# A minibinder against a VWFA domain-containing protein

The surface that the binder covers on this VWFA domain-containing protein is a helical stretch near the C-terminus, together with neighbouring strands and loops and part of another helix. It has a largely nonpolar middle and charged side chains around the rim. The binder is a 70-residue miniprotein that lays two helices across it.

Target sequence: MLDMVIAFDTTGSMSTYINAVKTHVKELVPKLFSSNPDLRIGIVAFGDYCDMKSKDDFGRAYQVLDLTDDENKIIQFINKAQDTFGGDGDEFYELVIKKITEETAWREGSTKAVLLIADAAPHKVGYSYKNIVSNVQIDWREEAKKASKLGIKFDTMTIDHRYVEWYKELSAMTNGVSVPFKNSSKTSQVIEAAALSRGGTRTKDLYEATMDSFAAMGDIEMSMVYTAYSKEVTY

Starting binder sequence: SIEEARMRFVDILKDEIFDNVVKILDMMSALEELSGYPGSPLYNDIYALKEFLKAKTFKLMRMHRYYLKQ

In silico complex, binder last:
């Protein structure tokens, strides 16, 4: 039983990741649910404080579809998600961790995973932006500790080498997977790896066959992704 | 035990070496684009080094898979 949230940073060039998923979403979503019927998927598309409509209205800065098994809702949400700007290089990942942890309808007894698709760093405690937010008191490490206590795993991609330590630290604190990945055109394949690795014995053979296929193609990046997720596989 | 030590060593190599492999491959790809054209001596040398590094990295992944299943 898997609860999986996919959180897309839609600022600047990061929108290419959700856009790559849009290209394949009608094939991806049915494949995931056919291989693991107990799956629920949530989607978050997010930006930064500067993308908020006002002090108390996120607008497109935080767009959410809570955990569902309705394939059409998932496909429609991904296709309708709006891009954001971001403003300053760091994004409000600290808030995203907090909101996903506290506000997602996690099922009792499920495997709980978040794939965080991000290329920058969270804001530090005390961050302010104009008249939208001031003295933000969210510490991403404290939010990661809360997630870990609830059994929520945060997976990360090491898209930007400058921030590798924070990606790896978040995943390590939450027992998630950090993958060496930046090729946005294969984002759907990373989502598939994250889901198939956690489907138990039902998805083990498909996971192994897919891993073998990438190795046979000489696809080093996807082979590294499958190697990293192999620790999640039930053998 | 010897098997526990081998598994720990392979995990360290994966966690440290694979991240560096990605950085090196990215740098090599950037140098290929700056070298101007396929077939030039610089492009060919970078391509050969990329293929060598990929081959060794696949070997490490096969080792990791073997020890993970033990």
């Amino acid at each position: 039983m898997l609860d999986m949230v996919i959180a897309f940073d839609t600022t600047g060039s990061m929108s290419t990741y959700i856009n790559a998923v849009k290209t394949h979403v009608k094939e991806l979503v049915p494949k995931l649910f056919s291989s693991n019927p107990d799956l629920r998927i949530g989607i978050v598309a997010f930006g930064d404080y500067c993308d908020m409509k006002s002090k108390d209205d996120f607008g497109r800065a935080y767009q959410v579809l809570d955990l569902t098994d309705d394939e059409n809702k998932i496909i429609q949400f991904i296709n309708k998600a709006q891009d954001t700007f971001g403003g300053d290089g760091d994004e409000f990942y600290e808030l995203v961790i907090k909101k996903i942890t506290e506000e997602t309808a996690w099922r009792e007894g499920s495997t709980k995973a978040v794939l965080l698709i991000a290329d920058a760093a969270p804001h530090k405690v005390g961050y302010s932006y104009k008249n939208i937010v001031s003295n933000v008191q969210i510490d991403w490490r404290e939010e990661a500790k809360k997630a870990s206590k609830l059994g929520i795993k945060f997976d990360t991609m090491t898209i930007d080498h400058r921030y590798v330590e924070w990606y790896k630290e978040l995943s390590a604190m939450t027992n998630g997977v950090s993958v060496p990945f930046k090729n946005s055109s294969k984002t759907s394949q990373v989502i598939e790896a994250a889901a198939l690795s956690r489907g138990g014995t039902r998805t083990k053979d498909l996971y192994e066959a897919t891993m073998d296929s990438f190795a046979a193609m000489g696809d080093i990046e996807m082979s590294m992704v499958y190697t990293a997720y192999s620790k999640e596989v039930t053998y | 035990s010897i098997e526990e030590a081998r598994m720990r060593f392979v995990d360290i190599l994966k966690d440290e070496i694979f991240d560096n492999v990605v950085k090196i491959l990215d740098m090599m790809s950037a140098l290929e684009e700056l070298s101007g054209y396929p077939g030039s001596p610089l492009y060919n040398d970078i391509y050969a080094l990329k293929e060598f590094l990929k081959a060794k990295t696949f070997k490490l992944m096969r080792m990791h898979r073997y020890y993970l299943k033990q």

Binder helix 1 runs past target Lys168, His161, Pro180 and Met224. Helix 2 reaches from target Ile220 past Thr227 to the acidic Glu208 and Asp212. All changes are in the binder, and each trial is built on the best design so far and compared with it. The structures and outcomes here are computed predictions, with no measured affinities behind them.

## Helix 1 and the surrounding positions

Trial 1 makes the change N44K in helix 2, where binder Asn44 has no lasting contact with the target. It is predicted to be neutral. The lysine does not engage the target either, so its charge probably has little to act on. The starting design stays in place.

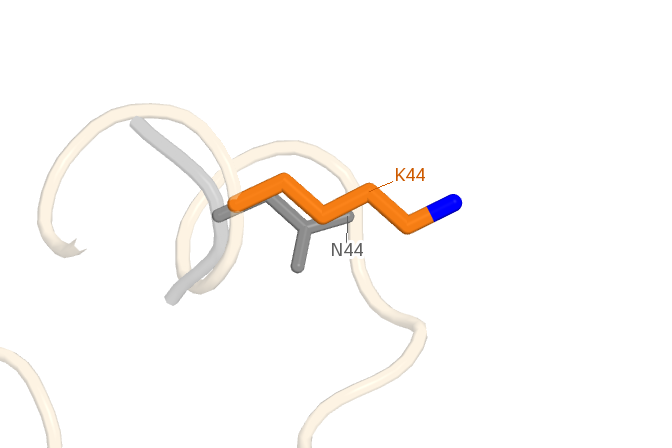
N44K, with no target residue near enough to draw; close-ups show old side chains in gray, new ones in orange and target residues in blue. Each close-up shows one of several predicted models, with close polar atoms joined by dashes; the text follows the consensus of the predictions, so the two can differ.

In trial 2, V22I enlarges a helix 1 valine that rests against target Pro180 and Met224. The change is predicted to be tolerated, with no real gain, and is not kept. Isoleucine touches the same residues, which suggests room for an extra methyl group but little for it to add.

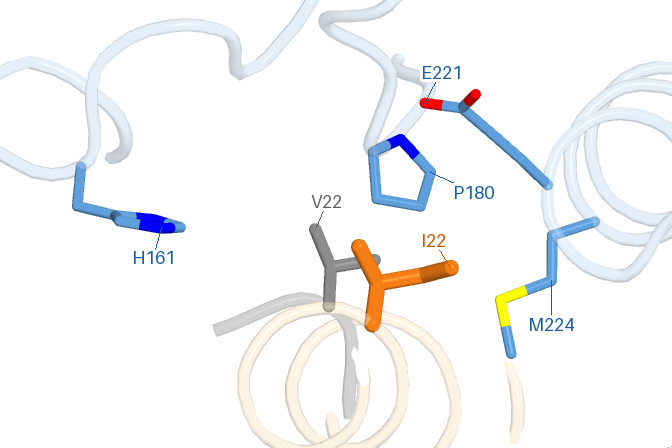
V22I with target His161, Pro180, Glu221 and Met224.

Trial 3 combines K23R/K54H/K69I. Binder Lys23 lies against target His161, Lys54 only grazes Ile220, and Lys69 forms a salt bridge with Glu208 while leaning on Tyr235. The variant ranks far lower, and the prediction cannot place it reliably on the target. Isoleucine cannot pair with Glu208, which is one possible cause, but the three changes cannot be told apart.

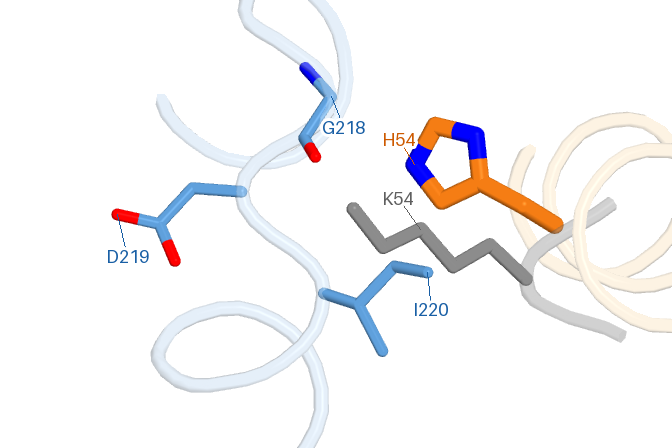
K54H with target Gly218, Asp219 and Ile220.

Trial 4, D15N, removes the charge from binder Asp15, which has a backbone hydrogen bond with target Lys168. The result is predicted to be neutral, and the starting design remains the best design so far. Asparagine only brushes Lys168, so the original bond seems to contribute little.

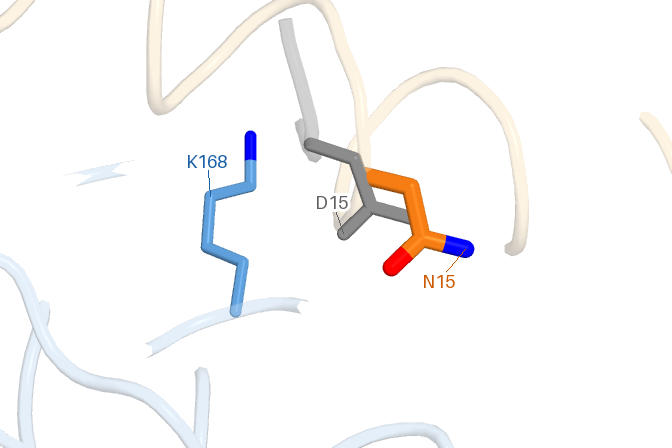
D15N beside target Lys168.

## The patch around target Ile220 and Met224

Trial 5 tests F58V alone. The ring of binder Phe58, on helix 2, sits against target Ala215, Gly218, Ile220 and Ser223. The change is predicted to be severely damaging and leaves no dependable model of the complex. Small residues such as alanine, glycine and serine leave space for a broad ring to lie close to the target's backbone. Valine is probably too short to cover that space, and its β-branched shape also suits a helix less well.

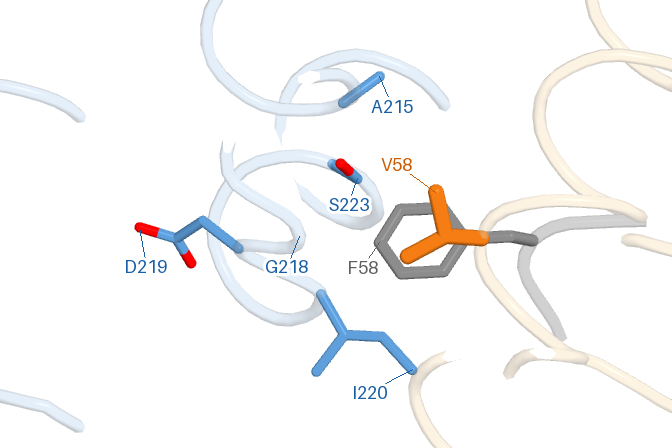
F58V with target Ala215, Gly218, Asp219, Ile220 and Ser223.

Trial 6 brings together F18L/L25I/H64E. Binder Phe18 contacts target Met224 and Thr227, Leu25 just reaches Ile220, and His64 rests on Thr227. The variant comes out far behind in the prediction, with its placement uncertain. A smaller side chain at 18 and a negative charge at 64 could each disturb the packing around Thr227, though neither is tested alone.

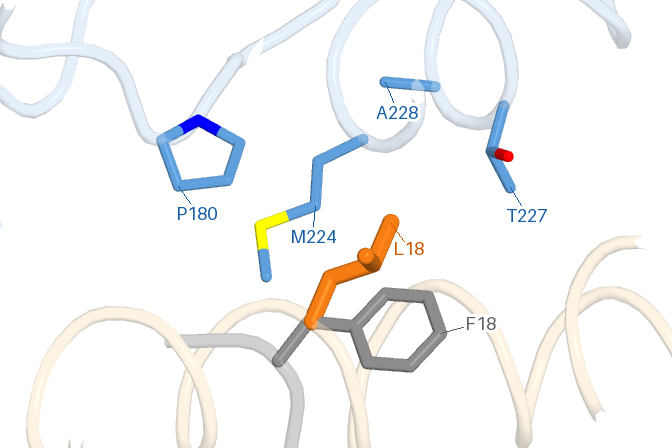
F18L with target Pro180, Met224, Thr227 and Ala228.

Trial 7 is F18A/K23R/M61R. Alongside binder Phe18 on target Met224 and Thr227, and Lys23 on His161, it alters Met61, which lies across Ser223, Met224 and Thr227. The set is predicted to be strongly deleterious, and no trustworthy pose emerges. Removing a ring and introducing a charge over the same uncharged patch plausibly undermines the middle of the interface.

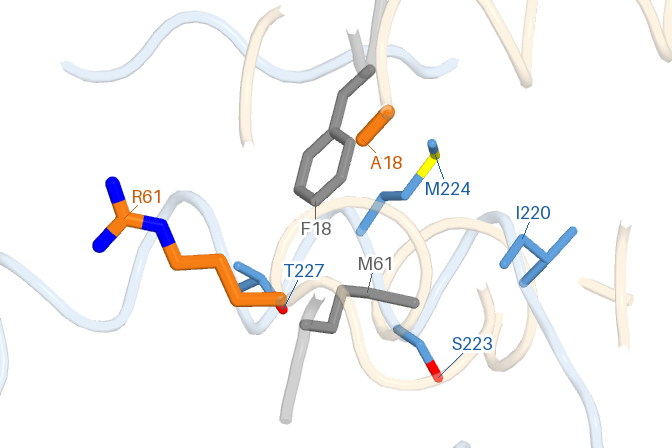
M61R and F18A, overlaid on the earlier pose, with target Ile220, Ser223, Met224 and Thr227.

## Helix 2 from the central patch to the acidic rim

Trial 8 introduces D19F/M61V/R65Y. Binder Asp19 forms a salt bridge with target Lys168, and Met61 covers the central patch. Arg65 pairs with Glu208 and Asp212 while lying against Met211. This design ranks much lower and has no well-defined position on the target. It gives up charge pairs on both sides of the site and shortens a central side chain, any of which might be responsible.

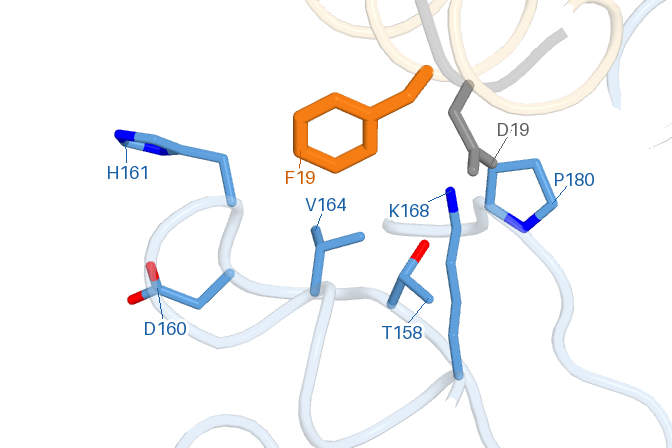
D19F with target Thr158, Asp160, His161, Val164, Lys168 and Pro180.

In trial 9, M61Q/R65H/L68N alters successive turns of helix 2: Met61 at the centre, Arg65 at the target's acidic pair, and Leu68 against target Ser230. The combination is predicted to be highly damaging, and its docking is unresolved. Glutamine and asparagine make this face more polar, while histidine is shorter than arginine and mostly uncharged. Both packing and charge pairing may suffer.

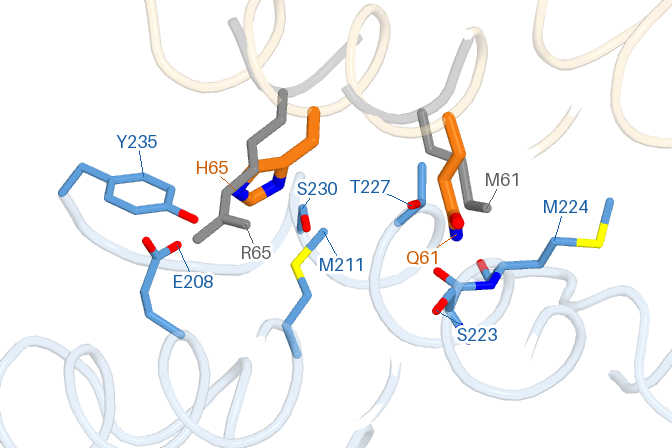
M61Q and R65H, overlaid on the earlier pose, with target Glu208, Met211, Ser223, Met224, Thr227, Ser230 and Tyr235.

Trial 10 makes the changes K14R/K54F/F58I. Binder Lys14 has no persistent target contact, Lys54 skims target Ile220, and Phe58 covers the patch from Ala215 to Ser223. The variant falls far behind in the prediction, without a credible bound arrangement. Given trial 5, another β-branched residue in place of the Phe58 ring is the leading suspect, and little can be concluded about the other two changes.

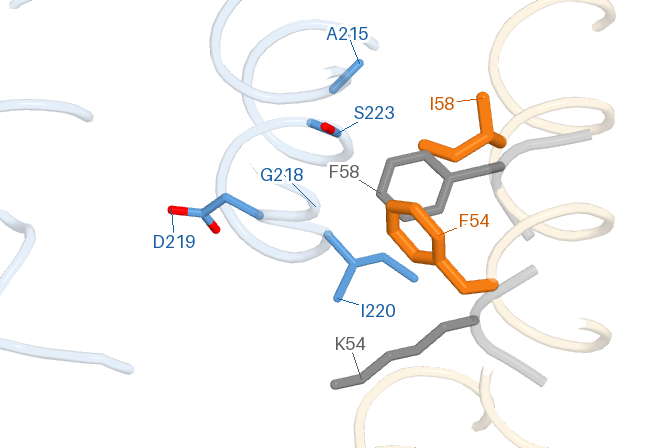
F58I and K54F with target Ala215, Gly218, Asp219, Ile220 and Ser223.

Trial 11, F58V/M61I/R65G, replaces the binder side chains that meet target Ile220, Met224 and the Glu208/Asp212 pair, respectively. It is predicted to be heavily deleterious, and the binder's location is again uncertain. F58V has a similar effect alone. Glycine at 65 can make no salt bridge and tends to loosen a helix, which may compound the loss.

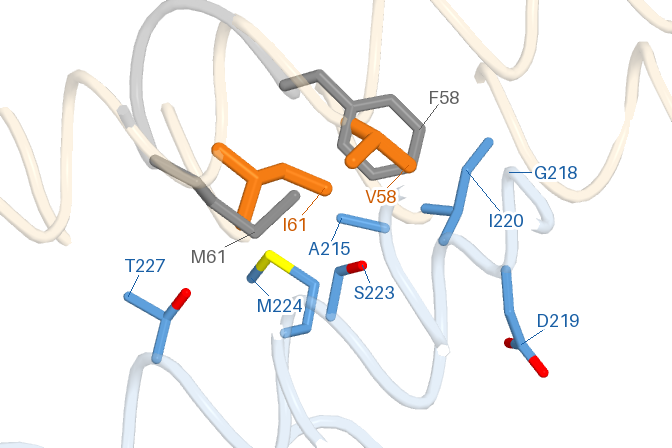
F58V and M61I with target Ala215, Gly218, Asp219, Ile220, Ser223, Met224 and Thr227.

Trial 12 isolates M61F, putting a ring where the binder's methionine lies over target Ser223, Met224 and Thr227. It ranks far lower and yields no reliable complex. Phenylalanine is nonpolar too, so hydrophobicity alone appears insufficient. Methionine's slim, flexible chain probably fits between the helices in a way that a rigid ring cannot, a reading consistent with the branched and polar replacements in earlier trials.

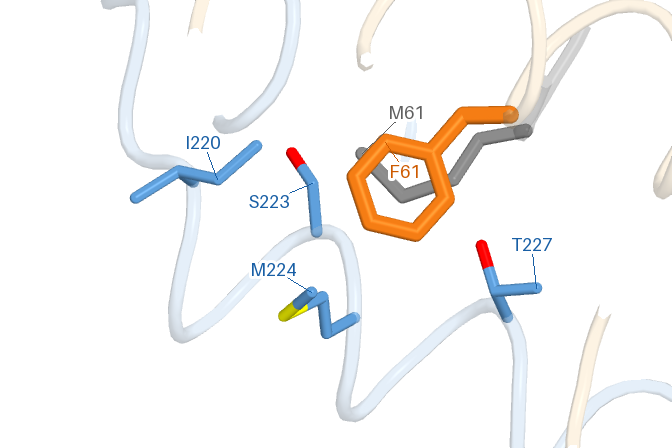
M61F, overlaid on the earlier pose, with target Ile220, Ser223, Met224 and Thr227.

Trial 13 applies F18L/V22T/M61S. All three original binder residues touch target Met224, with Val22 also on Pro180, and Phe18 and Met61 also on Thr227. The prediction puts the variant far behind and does not settle on a pose. Smaller or more polar side chains likely leave Met224 poorly covered, although the share of each change is unknown.

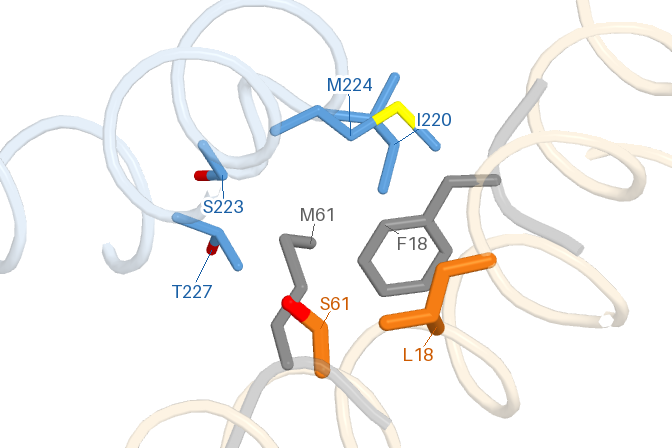
M61S and F18L, overlaid on the earlier pose, with target Ile220, Ser223, Met224 and Thr227.

Trial 14 is the single change R65K, which keeps the positive charge of the binder arginine that bridges target Glu208 and Asp212 and rests on Met211. It is predicted to be severely damaging, with no secure placement of the binder. Arginine's broad guanidinium group can hydrogen-bond to neighbouring carboxylates at once, and the shorter lysine probably cannot reproduce that geometry. The starting design is still the best design so far.

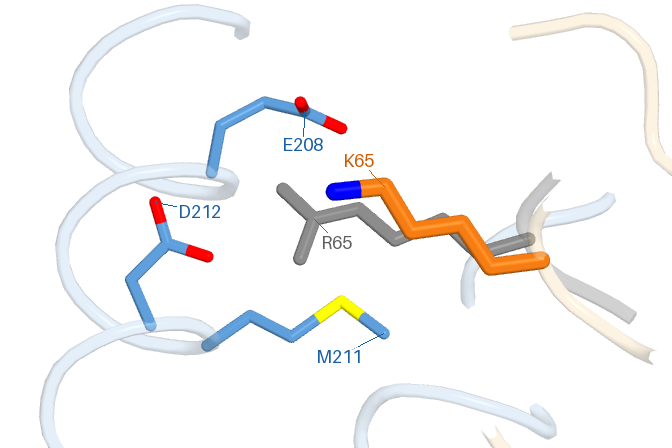
R65K, overlaid on the earlier pose, with target Glu208, Met211 and Asp212.

## Binder positions 54 and 14

Trial 15 makes the change K54M, at the binder lysine that has only a glancing contact with target Ile220. It is predicted to be strongly beneficial and becomes the best design so far. Met54 packs against Ile220, and the binder shifts on the target. Binder Ile17 now reaches target Met224, and Phe18 gains Val164 and Lys168. In exchange, Asp19 loses its salt bridge with Lys168 and Phe58 leaves Ala215. An uncharged, flexible chain suits the nonpolar Ile220, but the gain may owe as much to the new seating of helix 1.

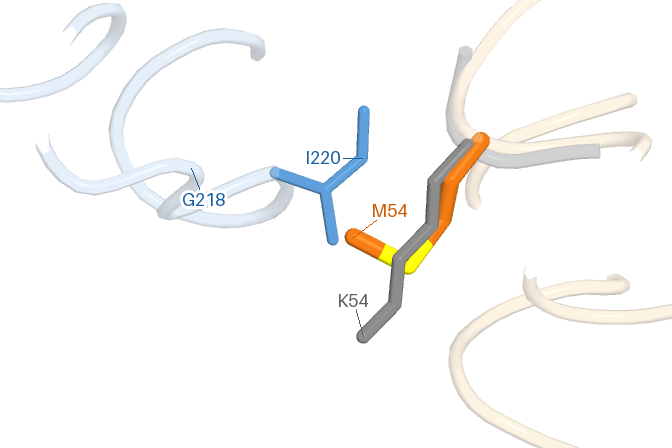
K54M with target Gly218 and Ile220.

Trial 16 applies K14F/M54K/A55P to this design. Binder Lys14 and Ala55 make no sustained contact with the target, while Met54 lies on target Ile220. The variant ranks far lower, has no dependable pose and is set aside. Proline lacks the backbone NH that a helix needs, so it may distort helix 2 just ahead of Phe58. The loss of Met54 could also contribute.

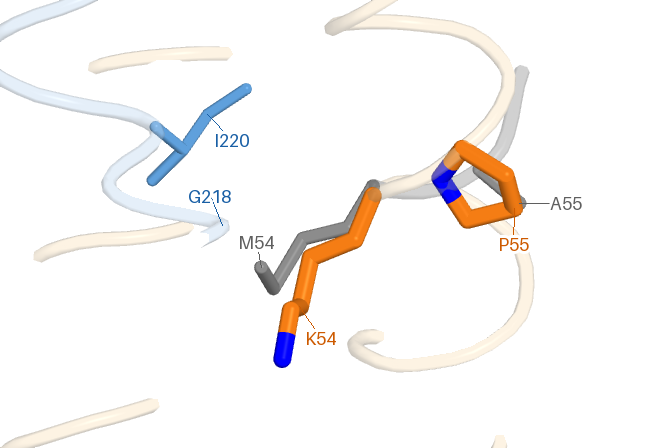
M54K and A55P, overlaid on the earlier pose, with target Gly218 and Ile220.

Trial 17 introduces K14F/S35K/M54K, also into the Met54 design. Binder Lys14 and Ser35 have no regular partner on the target, and Met54 contacts target Ile220. This variant comes out ahead in the prediction and is kept. Phe14 settles on target Met224 and Ala228, while Lys35 stays unengaged. The restored Lys54 lies along Gly218 and Ile220 and hydrogen-bonds to the Gly218 backbone. Binder Phe58 picks up Ala215 and Ser223, and Val21 loses Ile220.

The added nonpolar coverage from Phe14 is a plausible source of the gain, but no variant isolates it. Because trial 16 shares K14F/M54K, its result now points mainly to the proline, although S35K also differs between the two.

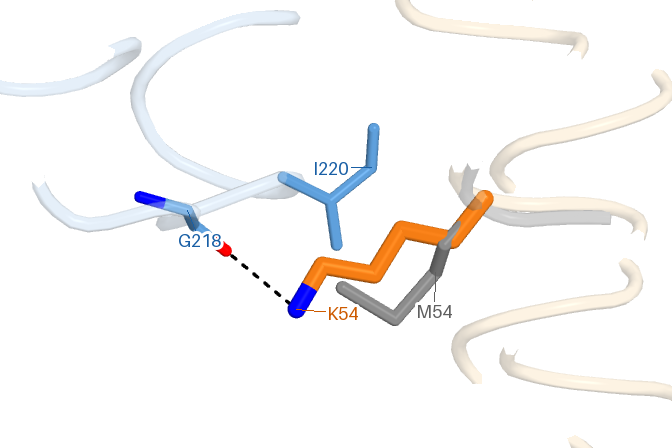
M54K with target Gly218 and Ile220.

## The assembled interface

The design from trial 17 is the best overall. It ranks far higher than the start, and its interface is predicted with confidence. Since position 54 has returned to lysine, it differs from the starting binder only by K14F/S35K.

Final binder sequence: SIEEARMRFVDILFDEIFDNVVKILDMMSALEELKGYPGSPLYNDIYALKEFLKAKTFKLMRMHRYYLKQ

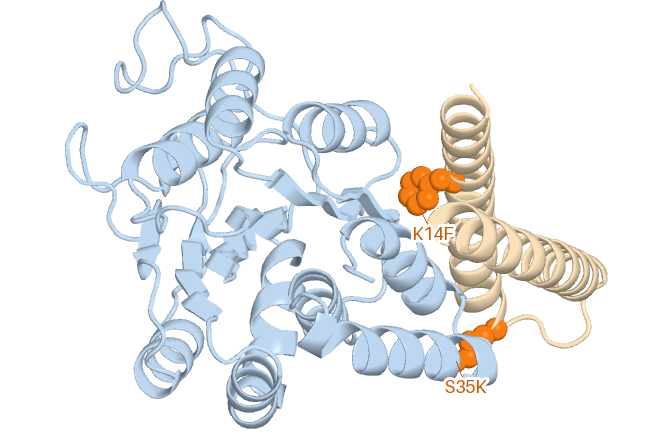
The whole final complex, with the target in pale blue, the binder in pale orange and the side chains that differ from the start as orange spheres.

## What this target wants from a binder

The predictions favor broad nonpolar coverage of target Met224, Pro180 and Ile220. On binder helix 1, this comes from Phe14, Ile17, Phe18, Val21, Val22, Ile24 and Leu25. Phe18 reaches from Met224 across Ser178, Val179 and Pro180 to Val164 and Lys168. The support for aromatic rings at 14 and 18 comes from the modelled contacts and from combined changes only.

The clearest preferences lie on helix 2, each backed by a single change. Position 58 favors a broad ring against target Ala215, Gly218, Ile220 and Ser223. Position 61 favors flexible methionine at the centre, and position 65 favors arginine for Glu208 and Asp212. Position 54 can use methionine or lysine, both long and unbranched, to lie along Ile220, depending on the rest of the design.

At the rim, the final model pairs binder Asp26 with target His161 and Lys182, and binder Lys69 with target Glu208. The binder's Asp19 salt bridge appears dispensable, and asparagine at 15, isoleucine at 22 and lysine at 44 are each tolerated in the starting design. The predictions argue against small or β-branched residues at 58, bulky or polar replacements at 61, lysine as a stand-in for Arg65, and probably proline within helix 2.